Heavy and Light Chain Changes Against Ferrous Iron Transport Protein A

How does an antibody hold a surface crowded with positive charge, yet broken up by small greasy patches and exposed backbone? That is the problem posed by this site on ferrous iron transport protein A, a small bacterial protein. Acidic side chains can answer the charge, flat or oily ones can cover the patches, and polar ones can reach the backbone, but all must fit together. The binder is an antibody Fv, a heavy and a light variable domain that touch the target mainly through their CDR loops.

Every effect described here rests on how a structure prediction model scores the interface, so structures and outcomes alike are computed, not measured. Residues are numbered sequentially along each chain.

Target sequence: MNLDTLPIRASARITSIDWTAIPETEGHRLRSLGFDAGVKVQALHKGILFWRDPIAVRIGRMTVALRRKVAIAINCEQDT

Starting design: VH: QVQLQESGAELVRPGASVKLSCKASGYISTNSNSNWVKQRPGQGLEWIGNIYPSTGITNYNQKFKDKATLTVDKSSNTAYIQLSSPTSEDSAVYYCTRIDDSGEYWGQGTTLTVSA VL: DIQLTQSPALMSASPGEKVTMTCSASSSDNVAYWYQQKPRSSPKPWIYLTKNLTSGVPARFSGSGSGTSYSLTISSMEAEDAATYYCQQNDDNTWTFGGGTKLELK

The predicted pose of the binder on its target:
């Protein structure tokens, strides 16, 4: 599964990231925020912006908004 | 547009197991999150637990782990809560909620009364 | 295990008054969700991710906060705003509700 298909308010561990599907400047930002394989994330909410359908994701102690295109590129495994 | 229809009010004797239902109408995303919330008369909201219909994974408030069992029937879009060995402390309104890509929806609540 | 403390538990406001209520969390760096509940009605999602209004919520409402302190503000009280307001946070995969603030029309 990926962050776009992770259920809302579910936690997961990142298994891989397709960096080639993410624009360069956005990919640099995500790396600096700590997105990497093995990192825990949580989907918090969808539909933050009026004309976009972003996903609010918790990583560490931060909340980050990701576009759907970017969330699809982040593979994960839902916590049991 | 999603609507949640909860089962009707229940009057049960102490110890008589009870199962409440919450049927979702309309389209529901496969990544939905089904929750149950308890509210005693004049009291605040208590989260009981949730179930993810896609995976069957459940999480429980520690207070309710030996009281409540959450299940889902994906074919009928219906979530269930079963309360074991009801006591007067279980008399409350039980709300179901569903969160998906389109929003957060709450049922009208089911009143459970456990008689003396 | 998050503890949420709402204050005040009960307050009154006249039409047109500014209303502010608070939600204090035992842990830091989370987000808050707010729900409005009127008598004999289910809770309604009101504010999500600390500051975002749910669709249909009047613009006189706002949410703010960071760290351990979060607030709901009504810029100008209306009679229809009389309700109980609950804050909520996620603690990993679980939910915690605050005890509620009952707002009455004076």
């Amino acid at each position: 599964m990926n962050l776009d298909t992770l259920p809302i308010r579910a936690s997961a561990r990142i298994t891989s990231i397709d960096w080639t599907a993410i624009p360069e400047t956005e990919g640099h930002r995500l790396r600096s925020l700590g997105f990497d394989a093995g990192v825990k994330v949580q989907a918090l909410h969808k539909g933050i912006l009026f004309w976009r359908d972003p996903i609010a994701v918790r990583i560490g102690r931060m909340t980050v908004a990701l576009r759907r295109k970017v969330a699809i590129a982040i593979n994960c495994e839902q916590d049991t | 547009q999603v609507q949640l229809q909860e089962s009707g009010a229940e009057l049960v004797r102490p110890g008589a197991s009870v199962k409440l239902s919450c049927k979702a109408s309309g389209y529901i995303s496969t990544n939905s999150n089904s929750n149950w919330v308890k509210q005693r008369p004049g009291q605040g909201l208590e989260w009981i637990g949730n179930i993810y219909p896609s995976t069957g994974i459940t999480n429980y408030n520690q207070k309710f782990k030996d009281k409540a069992t959450l299940t889902v029937d994906k074919s009928s879009n219906t979530a269930y809560i079963q309360l074991s060995s009801p006591t007067s402390e279980d008399s409350a309104v039980y709300y179901c909620t569903r969160i998906d890509d389109s929003g957060e929806y709450w049922g009208q609540g089911t009143t459970l009364t456990v008689s003396a | 295990d998050i503890q949420l403390t709402q204050s005040p538990a009960l307050m009154s406001a006249s039409p047109g008054e500014k209303v502010t209520m608070t939600c204090s969390a035992s842990s830091s760096d989370n987000v808050a969700y707010w729900y409005q509940q009127k008598p004999r009605s289910s809770p309604k999602p009101w504010i999500y991710l600390t500051k975002n209004l749910t669709s249909g919520v009047p613009a006189r409402f706002s949410g703010s906060g960071s760290g351990t302190s979060y607030s709901l503000t009504i810029s100008s009280m209306e009679a229809e705003d009389a309700a109980t307001y609950y804050c909520q946070q996620n603690d990993d995969n679980t939910w915690t509700f605050g005890g509620g603030t009952k707002l009455e029309l004076k």

In the starting model, the heavy chain covers target residues P7 to A10 with N31, N33, Y52 and I99, while I57 rests on Q78 and T80. Heavy D101 pairs with K46 and R68, and heavy E104 with R9. On the light chain, D29 and N30 meet R58 and R61, Y48 and L49 cover the patch around H45, and D92 and N93 reach K40, Q42 and S11. Light Y33, Q88, N90 and W95 gather around R9. This design is the first incumbent, and each variant below is compared with the incumbent of its moment.

1. How does heavy I57L/light Y48R alter the way the binder recognises the target? Predicted recognition worsens, and the incumbent stays. Heavy I57, in CDR-H2, lies against Q78 and T80; light Y48, a framework residue beside CDR-L2, lies against H45. The variant's own interface is not modelled reliably enough to read new contacts. Arginine may suit position 48 poorly because it brings more positive charge to an already basic surface, though the pair cannot be separated.

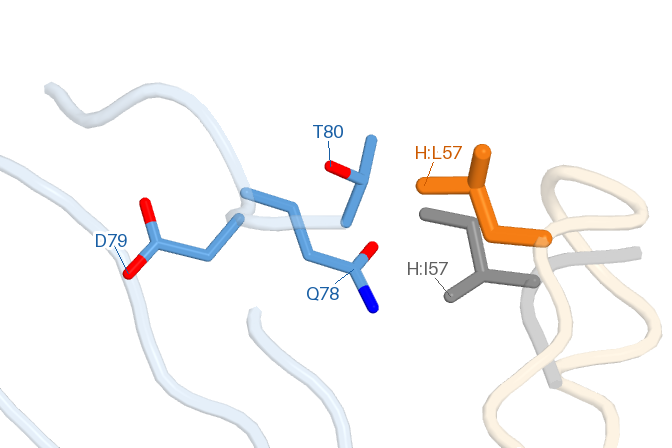
Heavy I57L with target residues Q78, D79 and T80; the old side chain is gray, the new one orange and the target blue. Each close-up shows one of several predicted models, with close polar atoms joined by dashes; the text counts only contacts that most of the models share.

2. Would light D92E be considered an affinity-maturing change? No, predicted affinity stays flat, and the substitution is not carried forward. D92 sits in CDR-L3, where it forms a salt bridge with K40, hydrogen-bonds to S11 and offers its backbone to Q42. Glutamate keeps the salt bridge and the backbone bond but loses S11. The likely reason for so little change is that the negative charge facing K40 is preserved.

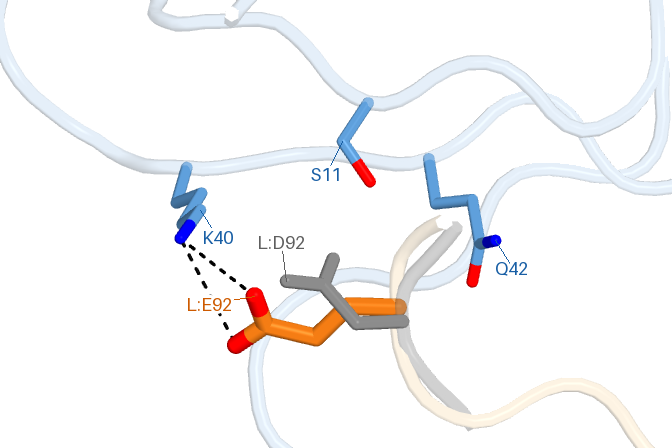
Light D92E with target residues S11, K40 and Q42.

3. If the heavy N33R/heavy I57L/light Y48F/light W95L variant were made, would it lose grip on the target? Yes, its grip is predicted to loosen greatly, so the incumbent stands. Heavy N33, in CDR-H1, uses its side chain to bond the backbone of I8, and light W95, in CDR-L3, lies on R9. Heavy I57 and light Y48 make the packing contacts already described. No dependable new contacts emerge from the model. A long, charged arginine probably fits poorly where a compact asparagine met backbone, but any of the four could be at fault.

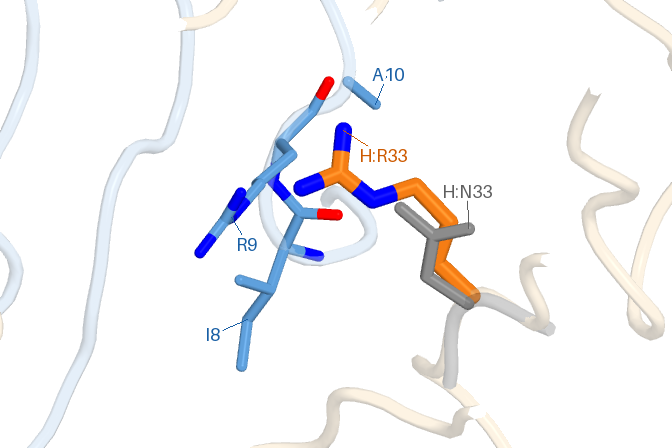
Heavy N33R laid onto the earlier design's pose, with target residues I8, R9 and A10.

4. Would the heavy N31Q variant bind the target weaker than the incumbent, or stronger? Probably neither; the two are predicted to be roughly equal, and N31 is kept. This CDR-H1 residue packs against P7 and pairs backbone to backbone with I8. Glutamine keeps the I8 pairing and gives up P7, but lies against T5 and bonds to K46 and the backbone of D4. The longer polar side chain seems to exchange one set of contacts for another of similar worth.

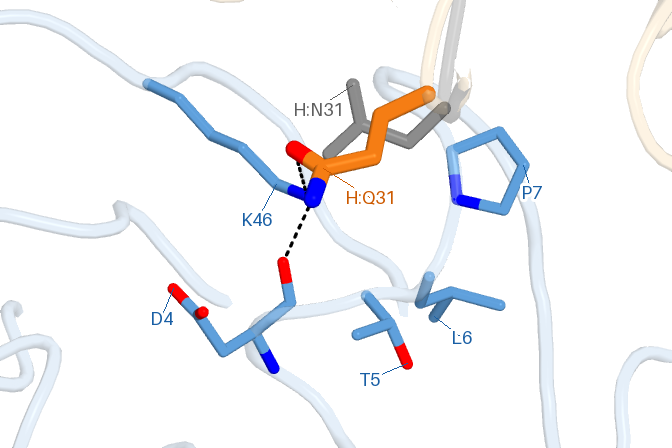
Heavy N31Q with target residues D4, T5, L6, P7 and K46.

5. If we swap in the light N30Q/light Y48G variant, does the binder hold onto the target any differently? Yes, it is predicted to lose hold, and neither substitution is kept. Light N30, in CDR-L1, hydrogen-bonds to R58, while Y48 covers H45. What replaces those contacts cannot be read with confidence. Glycine has no side chain to cover H45, which may contribute, but the effect of N30Q is not isolated.

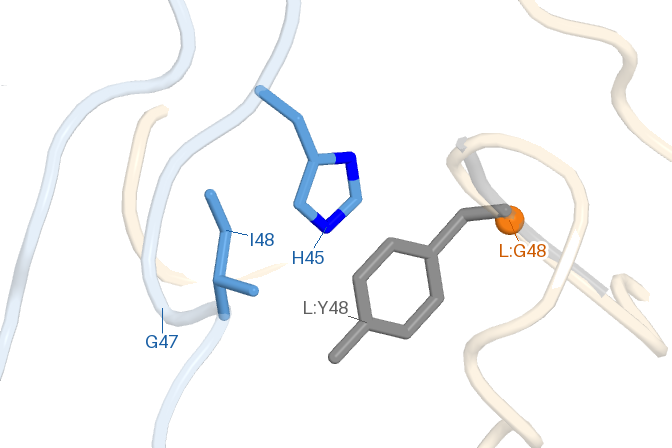
Light Y48G laid onto the earlier design's pose, with target residues H45, G47 and I48.

6. Relative to the incumbent, would heavy S54G/heavy G103S/light T94P/light W95L be expected to raise or lower binding to the target? Lower it, most likely, and by a wide margin; the incumbent remains. Heavy S54, in CDR-H2, only grazes P7, and heavy G103 and light T94, in the third loops of their chains, have no lasting contact. Light W95 is the one with a real contact, lying on R9. Leucine lacks tryptophan's broad aromatic face, a possible cause, although the new interface is unclear and the other three changes may matter too.

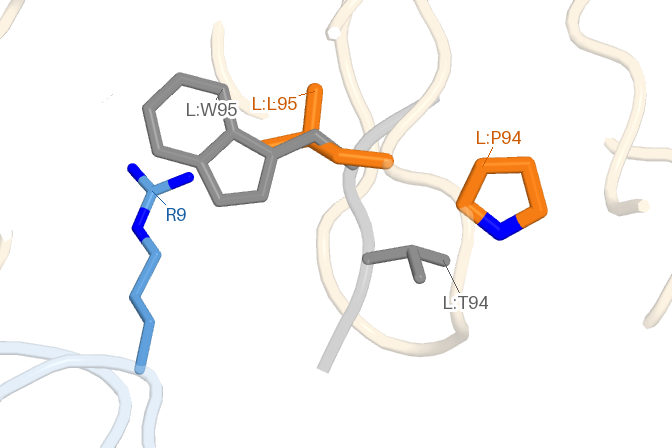
Light W95L and light T94P laid onto the earlier design's pose, with target residue R9.

7. How does heavy N31S/heavy Y52F/heavy I57L/light D29S alter the way the binder recognises the target? Predicted recognition is essentially unchanged, so the incumbent is retained. Heavy S31 and L57 reproduce the contacts of the residues they replace. Heavy F52, in CDR-H2, still packs on P7 and A10 but loses the bond to the backbone of R9, since phenylalanine has no hydroxyl. Light S29, in CDR-L1, gives up the salt bridge with R61, while neighbouring N30 now packs there and bonds to T63 and the backbone of M62. Elsewhere, heavy D101 loses R68, light N90 loses R9 and light D92 loses S11. Gains and losses appear to offset each other.

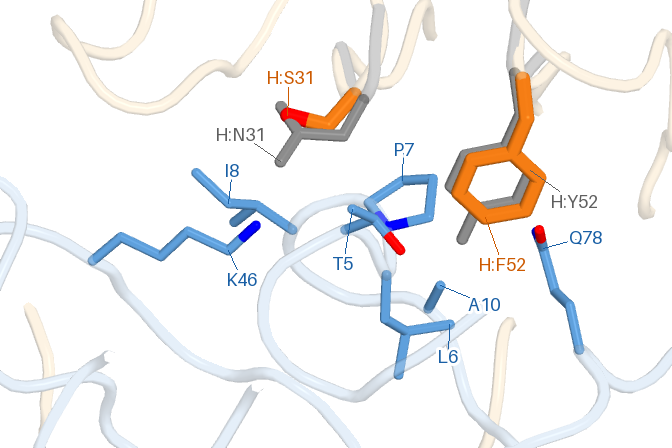
Heavy Y52F and heavy N31S with target residues T5, L6, P7, I8, A10, K46 and Q78.

8. Would heavy T55H/light W95P be considered an affinity-maturing change? No, it is predicted to erode affinity severely, and it is set aside. Heavy T55, in CDR-H2, makes only slight contact with Q78, whereas light W95 lies on R9. The variant's contacts are too uncertain to interpret. Proline is smaller than tryptophan and restricts the backbone, so it may disturb CDR-L3, but histidine's share is unknown.

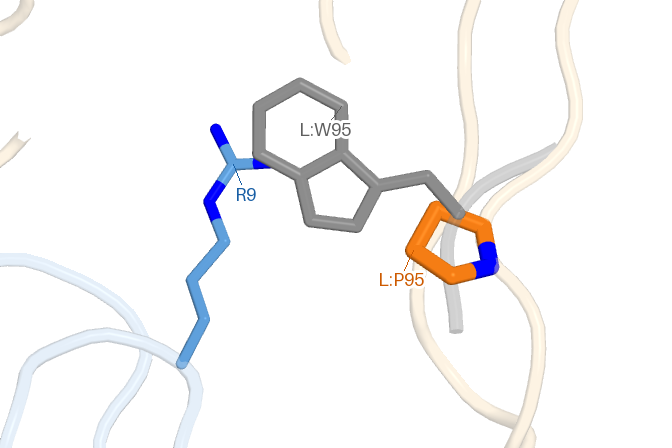
Light W95P laid onto the earlier design's pose, with target residue R9.

9. If the heavy I57T/light N93L variant were made, would it lose grip on the target? Yes, its grip is predicted to loosen, and the incumbent holds its place. Heavy T57 now just brushes T80 and no longer covers Q78. Light N93, in CDR-L3, bonds to both the side chain and the backbone of S11; leucine can only pack there and on A10. Heavy D101 also loses its salt bridge with R68. A plausible reason is that oily leucine cannot replace asparagine's hydrogen bonds, with the smaller threonine a second suspect.

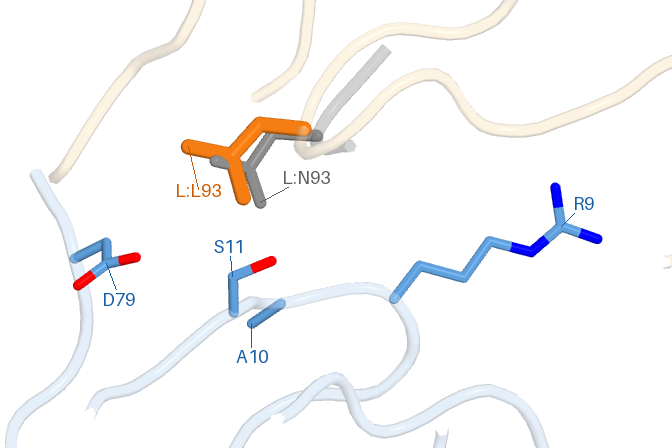
Light N93L with target residues R9, A10, S11 and D79.

10. Would the light D29L/light N30W/light Y33R/light N93Y variant bind the target weaker than the incumbent, or stronger? Weaker, most likely, and much weaker by prediction; none of the four is adopted. In the incumbent, D29 pairs with R61, N30 bonds to R58, Y33 packs on R9 and reaches the backbone of L44, and N93 bonds to S11. No trustworthy picture of the replacements is available. Arginine at position 33 would probably repel nearby R9, one likely problem among four simultaneous changes.

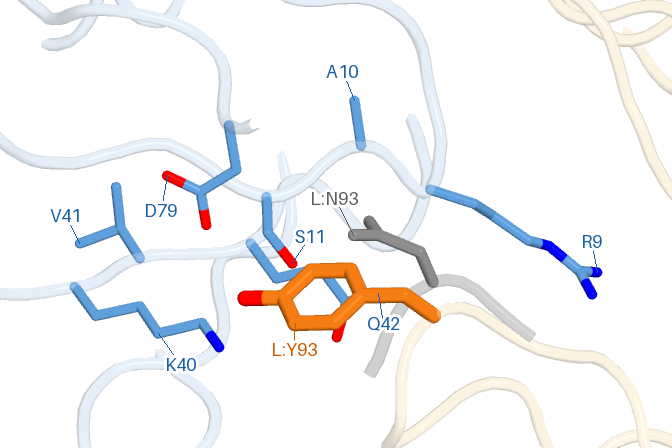
Light N93Y laid onto the earlier design's pose, with target residues R9, A10, S11, K40, V41, Q42 and D79.

11. If we swap in the light W95E variant, does the binder hold onto the target any differently? Yes, it is predicted to lose hold badly, and W95 stays. This time the CDR-L3 substitution stands alone, so the fall belongs to it. Tryptophan packs on R9; the position of glutamate is not resolved. Its negative charge ought to suit an arginine, so the contacts leave this result unexplained.

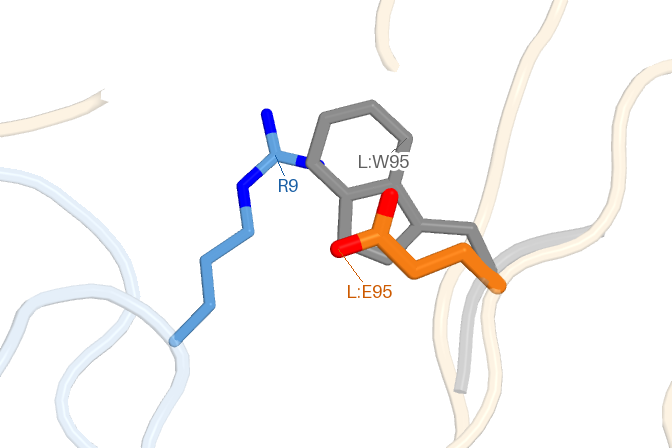
Light W95E laid onto the earlier design's pose, with target residue R9.

12. Relative to the incumbent, would heavy I28T/heavy T55R be expected to raise or lower binding to the target? Raise it, most likely; the variant becomes the new incumbent, and both substitutions are carried forward. Neither residue makes an obvious new contact: position 28, in CDR-H1, stays clear of the target, and R55 touches Q78 as lightly as T55 did. Light Y48 gains a bond to the backbone of L49, while heavy D101 loses R68. These small shifts do not clearly explain the gain, nor show which substitution brings it.

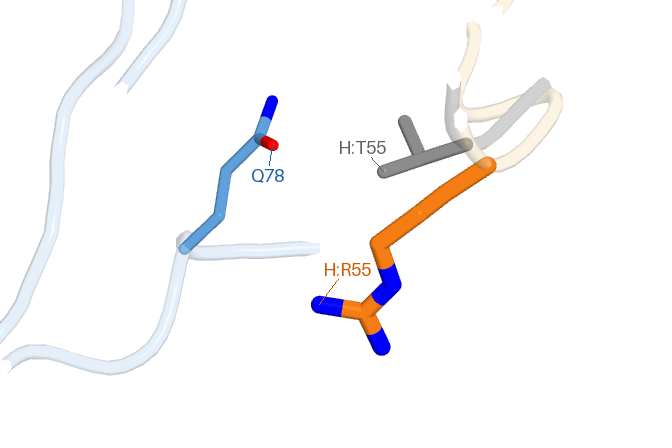
Heavy T55R with target residue Q78.

13. How does heavy S102D/light S28N/light L49G/light N90I alter the way the binder recognises the target? Predicted recognition worsens sharply, and the incumbent is unchanged. Heavy D102, in CDR-H3, makes no lasting contact, and light N28, in CDR-L1, only skims R58 and R61. Light L49, in CDR-L2, had covered L44, H45 and A56; glycine barely reaches H45. Light I90, in CDR-L3, packs on R9 where asparagine had hydrogen-bonded. D92 also loses S11 and Q42. The missing side chain at 49 probably leaves a greasy patch uncovered, though the blame may be shared.

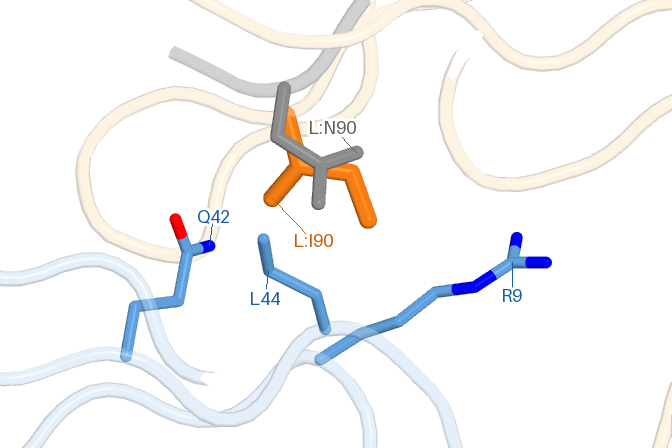
Light N90I with target residues R9, Q42 and L44.

14. Would heavy S32Y/heavy D101M/light S55F/light N93T be considered an affinity-maturing change? No, it is predicted to erode affinity heavily, and nothing is carried forward. Heavy D101, in CDR-H3, holds K46 through a salt bridge, but M101 merely grazes K46 and I8. Light T93 loses both bonds to S11. Heavy Y32, in CDR-H1, and light F55, in CDR-L2, find no steady partner, and heavy N31 comes away from P7. Uncharged methionine cannot pair with K46, a likely but not isolated cause.

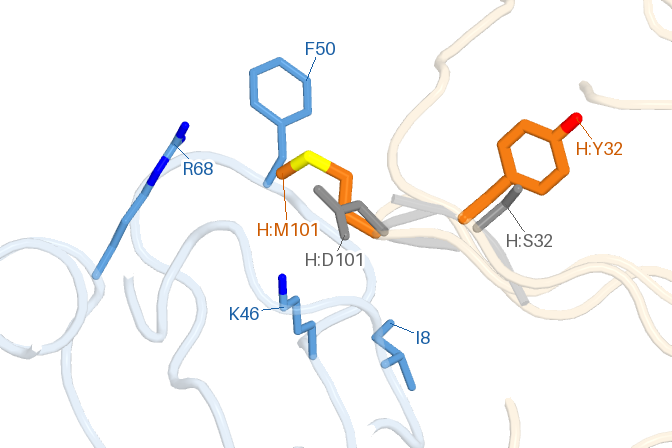
Heavy D101M and heavy S32Y with target residues I8, K46, F50 and R68.

15. If the light N90F variant were made, would it lose grip on the target? No, its grip is predicted to tighten, and F90 joins the new incumbent. In CDR-L3, asparagine made one hydrogen bond to R9; phenylalanine instead spreads over R9, A10, Q42 and L44. Light V31 also packs on T63, and heavy N33 adds a bond to the backbone of R9, while D92 loses S11. As the only substitution, F90 can take the credit, probably because its large aromatic ring covers more of this mixed surface.

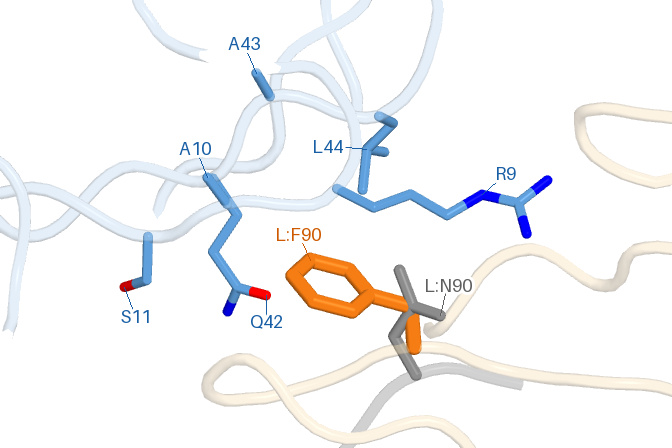
Light N90F with target residues R9, A10, S11, Q42, A43 and L44.

16. Would the heavy I57T/heavy I99P/light N30D/light V31I variant bind the target weaker than the incumbent, or stronger? Weaker, most likely, with a large predicted drop; the incumbent survives. Heavy T57 slips away from Q78 and T80 to brush D79, and P99, in CDR-H3, keeps I8 but loses R9. In CDR-L1, D30 trades R58 for T63, and I31 keeps L44 but not T63. Heavy N33 and Y52 also lose backbone bonds to I8 and R9. Threonine's smaller, more polar surface may be part of the trouble, but the four changes cannot be untangled.

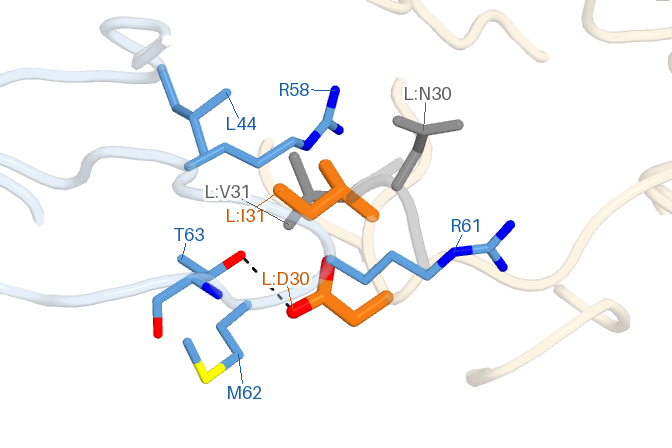
Light V31I and light N30D with target residues L44, R58, R61, M62 and T63.

17. If we swap in the heavy I57V/heavy E104Q/light D91L/light W95Y variant, does the binder hold onto the target any differently? Yes, it is predicted to lose much of its hold, and the incumbent stays. Heavy E104, in CDR-H3, pairs with R9, and light D91, in CDR-L3, pairs with R58 and bonds to Q42. Heavy I57 and light W95 supply packing. The new contacts cannot be established. Glutamine and leucine both remove negative charge facing arginines, a reasonable explanation, but not a proven one with two other changes present.

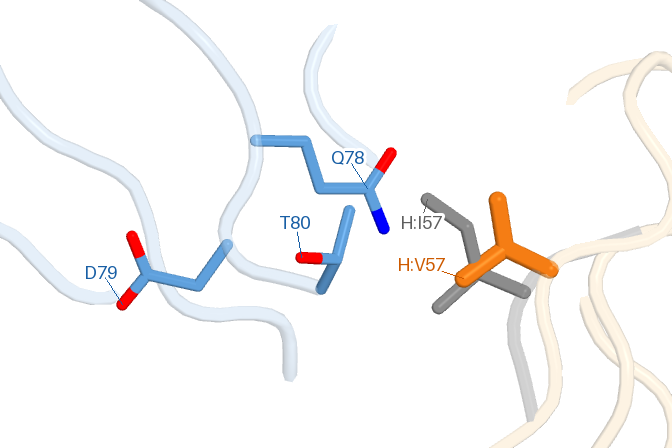
Heavy I57V laid onto the earlier design's pose, with target residues Q78, D79 and T80.

18. Relative to the incumbent, would heavy S34M/light K51S/light D92E/light W95E be expected to raise or lower binding to the target? Raise it, most likely, and all four substitutions are adopted. Heavy M34, in CDR-H1, and light S51, in CDR-L2, do not touch the target. Light E92 keeps K40 and offers its backbone to S11, though it sits close to D79, which is also negative. Light E95 both packs on R9 and forms a salt bridge with it. That opposite-charge pairing may help here, but the gain belongs to the group, and why glutamate works now is not settled.

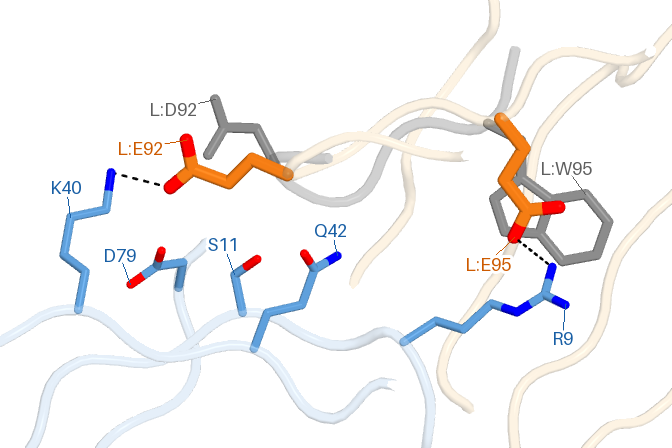
Light D92E and light W95E with target residues R9, S11, K40, Q42 and D79.

This last variant is the overall best, predicted to be far better than the start. It carries heavy I28T, S34M and T55R with light K51S, N90F, D92E and W95E.

Final design: VH: QVQLQESGAELVRPGASVKLSCKASGYTSTNSNMNWVKQRPGQGLEWIGNIYPSRGITNYNQKFKDKATLTVDKSSNTAYIQLSSPTSEDSAVYYCTRIDDSGEYWGQGTTLTVSA VL: DIQLTQSPALMSASPGEKVTMTCSASSSDNVAYWYQQKPRSSPKPWIYLTSNLTSGVPARFSGSGSGTSYSLTISSMEAEDAATYYCQQFDENTETFGGGTKLELK

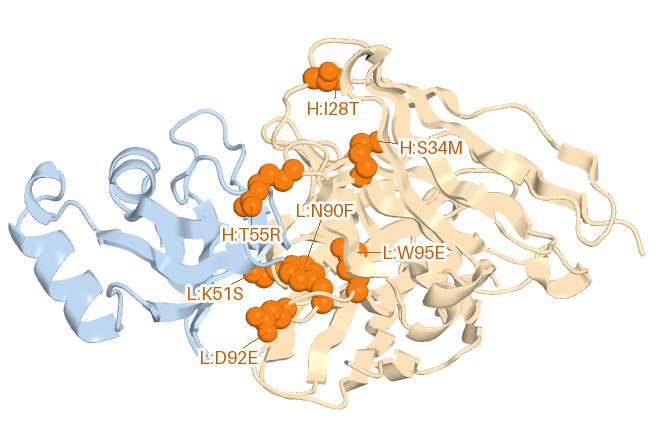
The whole final complex, with the target pale blue, the binder pale orange and the side chains that differ from the start shown as orange spheres.

What does this target want from a binder? The predictions favor answering its basic residues with acids: heavy D101 for K46, heavy E104 for R9, and an acid at light 92 for K40, where aspartate and glutamate score alike when exchanged alone. They also favor a broad aromatic at light 90, the clearest single lesson. Light 95 depends on its surroundings: glutamate fails alone in the starting design but succeeds alongside F90 and three other changes, while leucine, proline and tyrosine appear only in losing groups.

Greasy side chains suit heavy 57 and 99 and light 49, and an aromatic suits light 48. Leucine at heavy 57 is tolerated in one group, whereas threonine there appears only in losing ones. Polar side chains suit heavy 33, which reaches backbone, and light 93, which reaches S11. Heavy 31 is more forgiving, and light 29 may be too.

The predictions advise against adding positive charge beside R9 or H45, stripping acids that face basic residues, or placing glycine where a side chain covers the surface. Most of these warnings come from combined changes, so they are best tested one substitution at a time.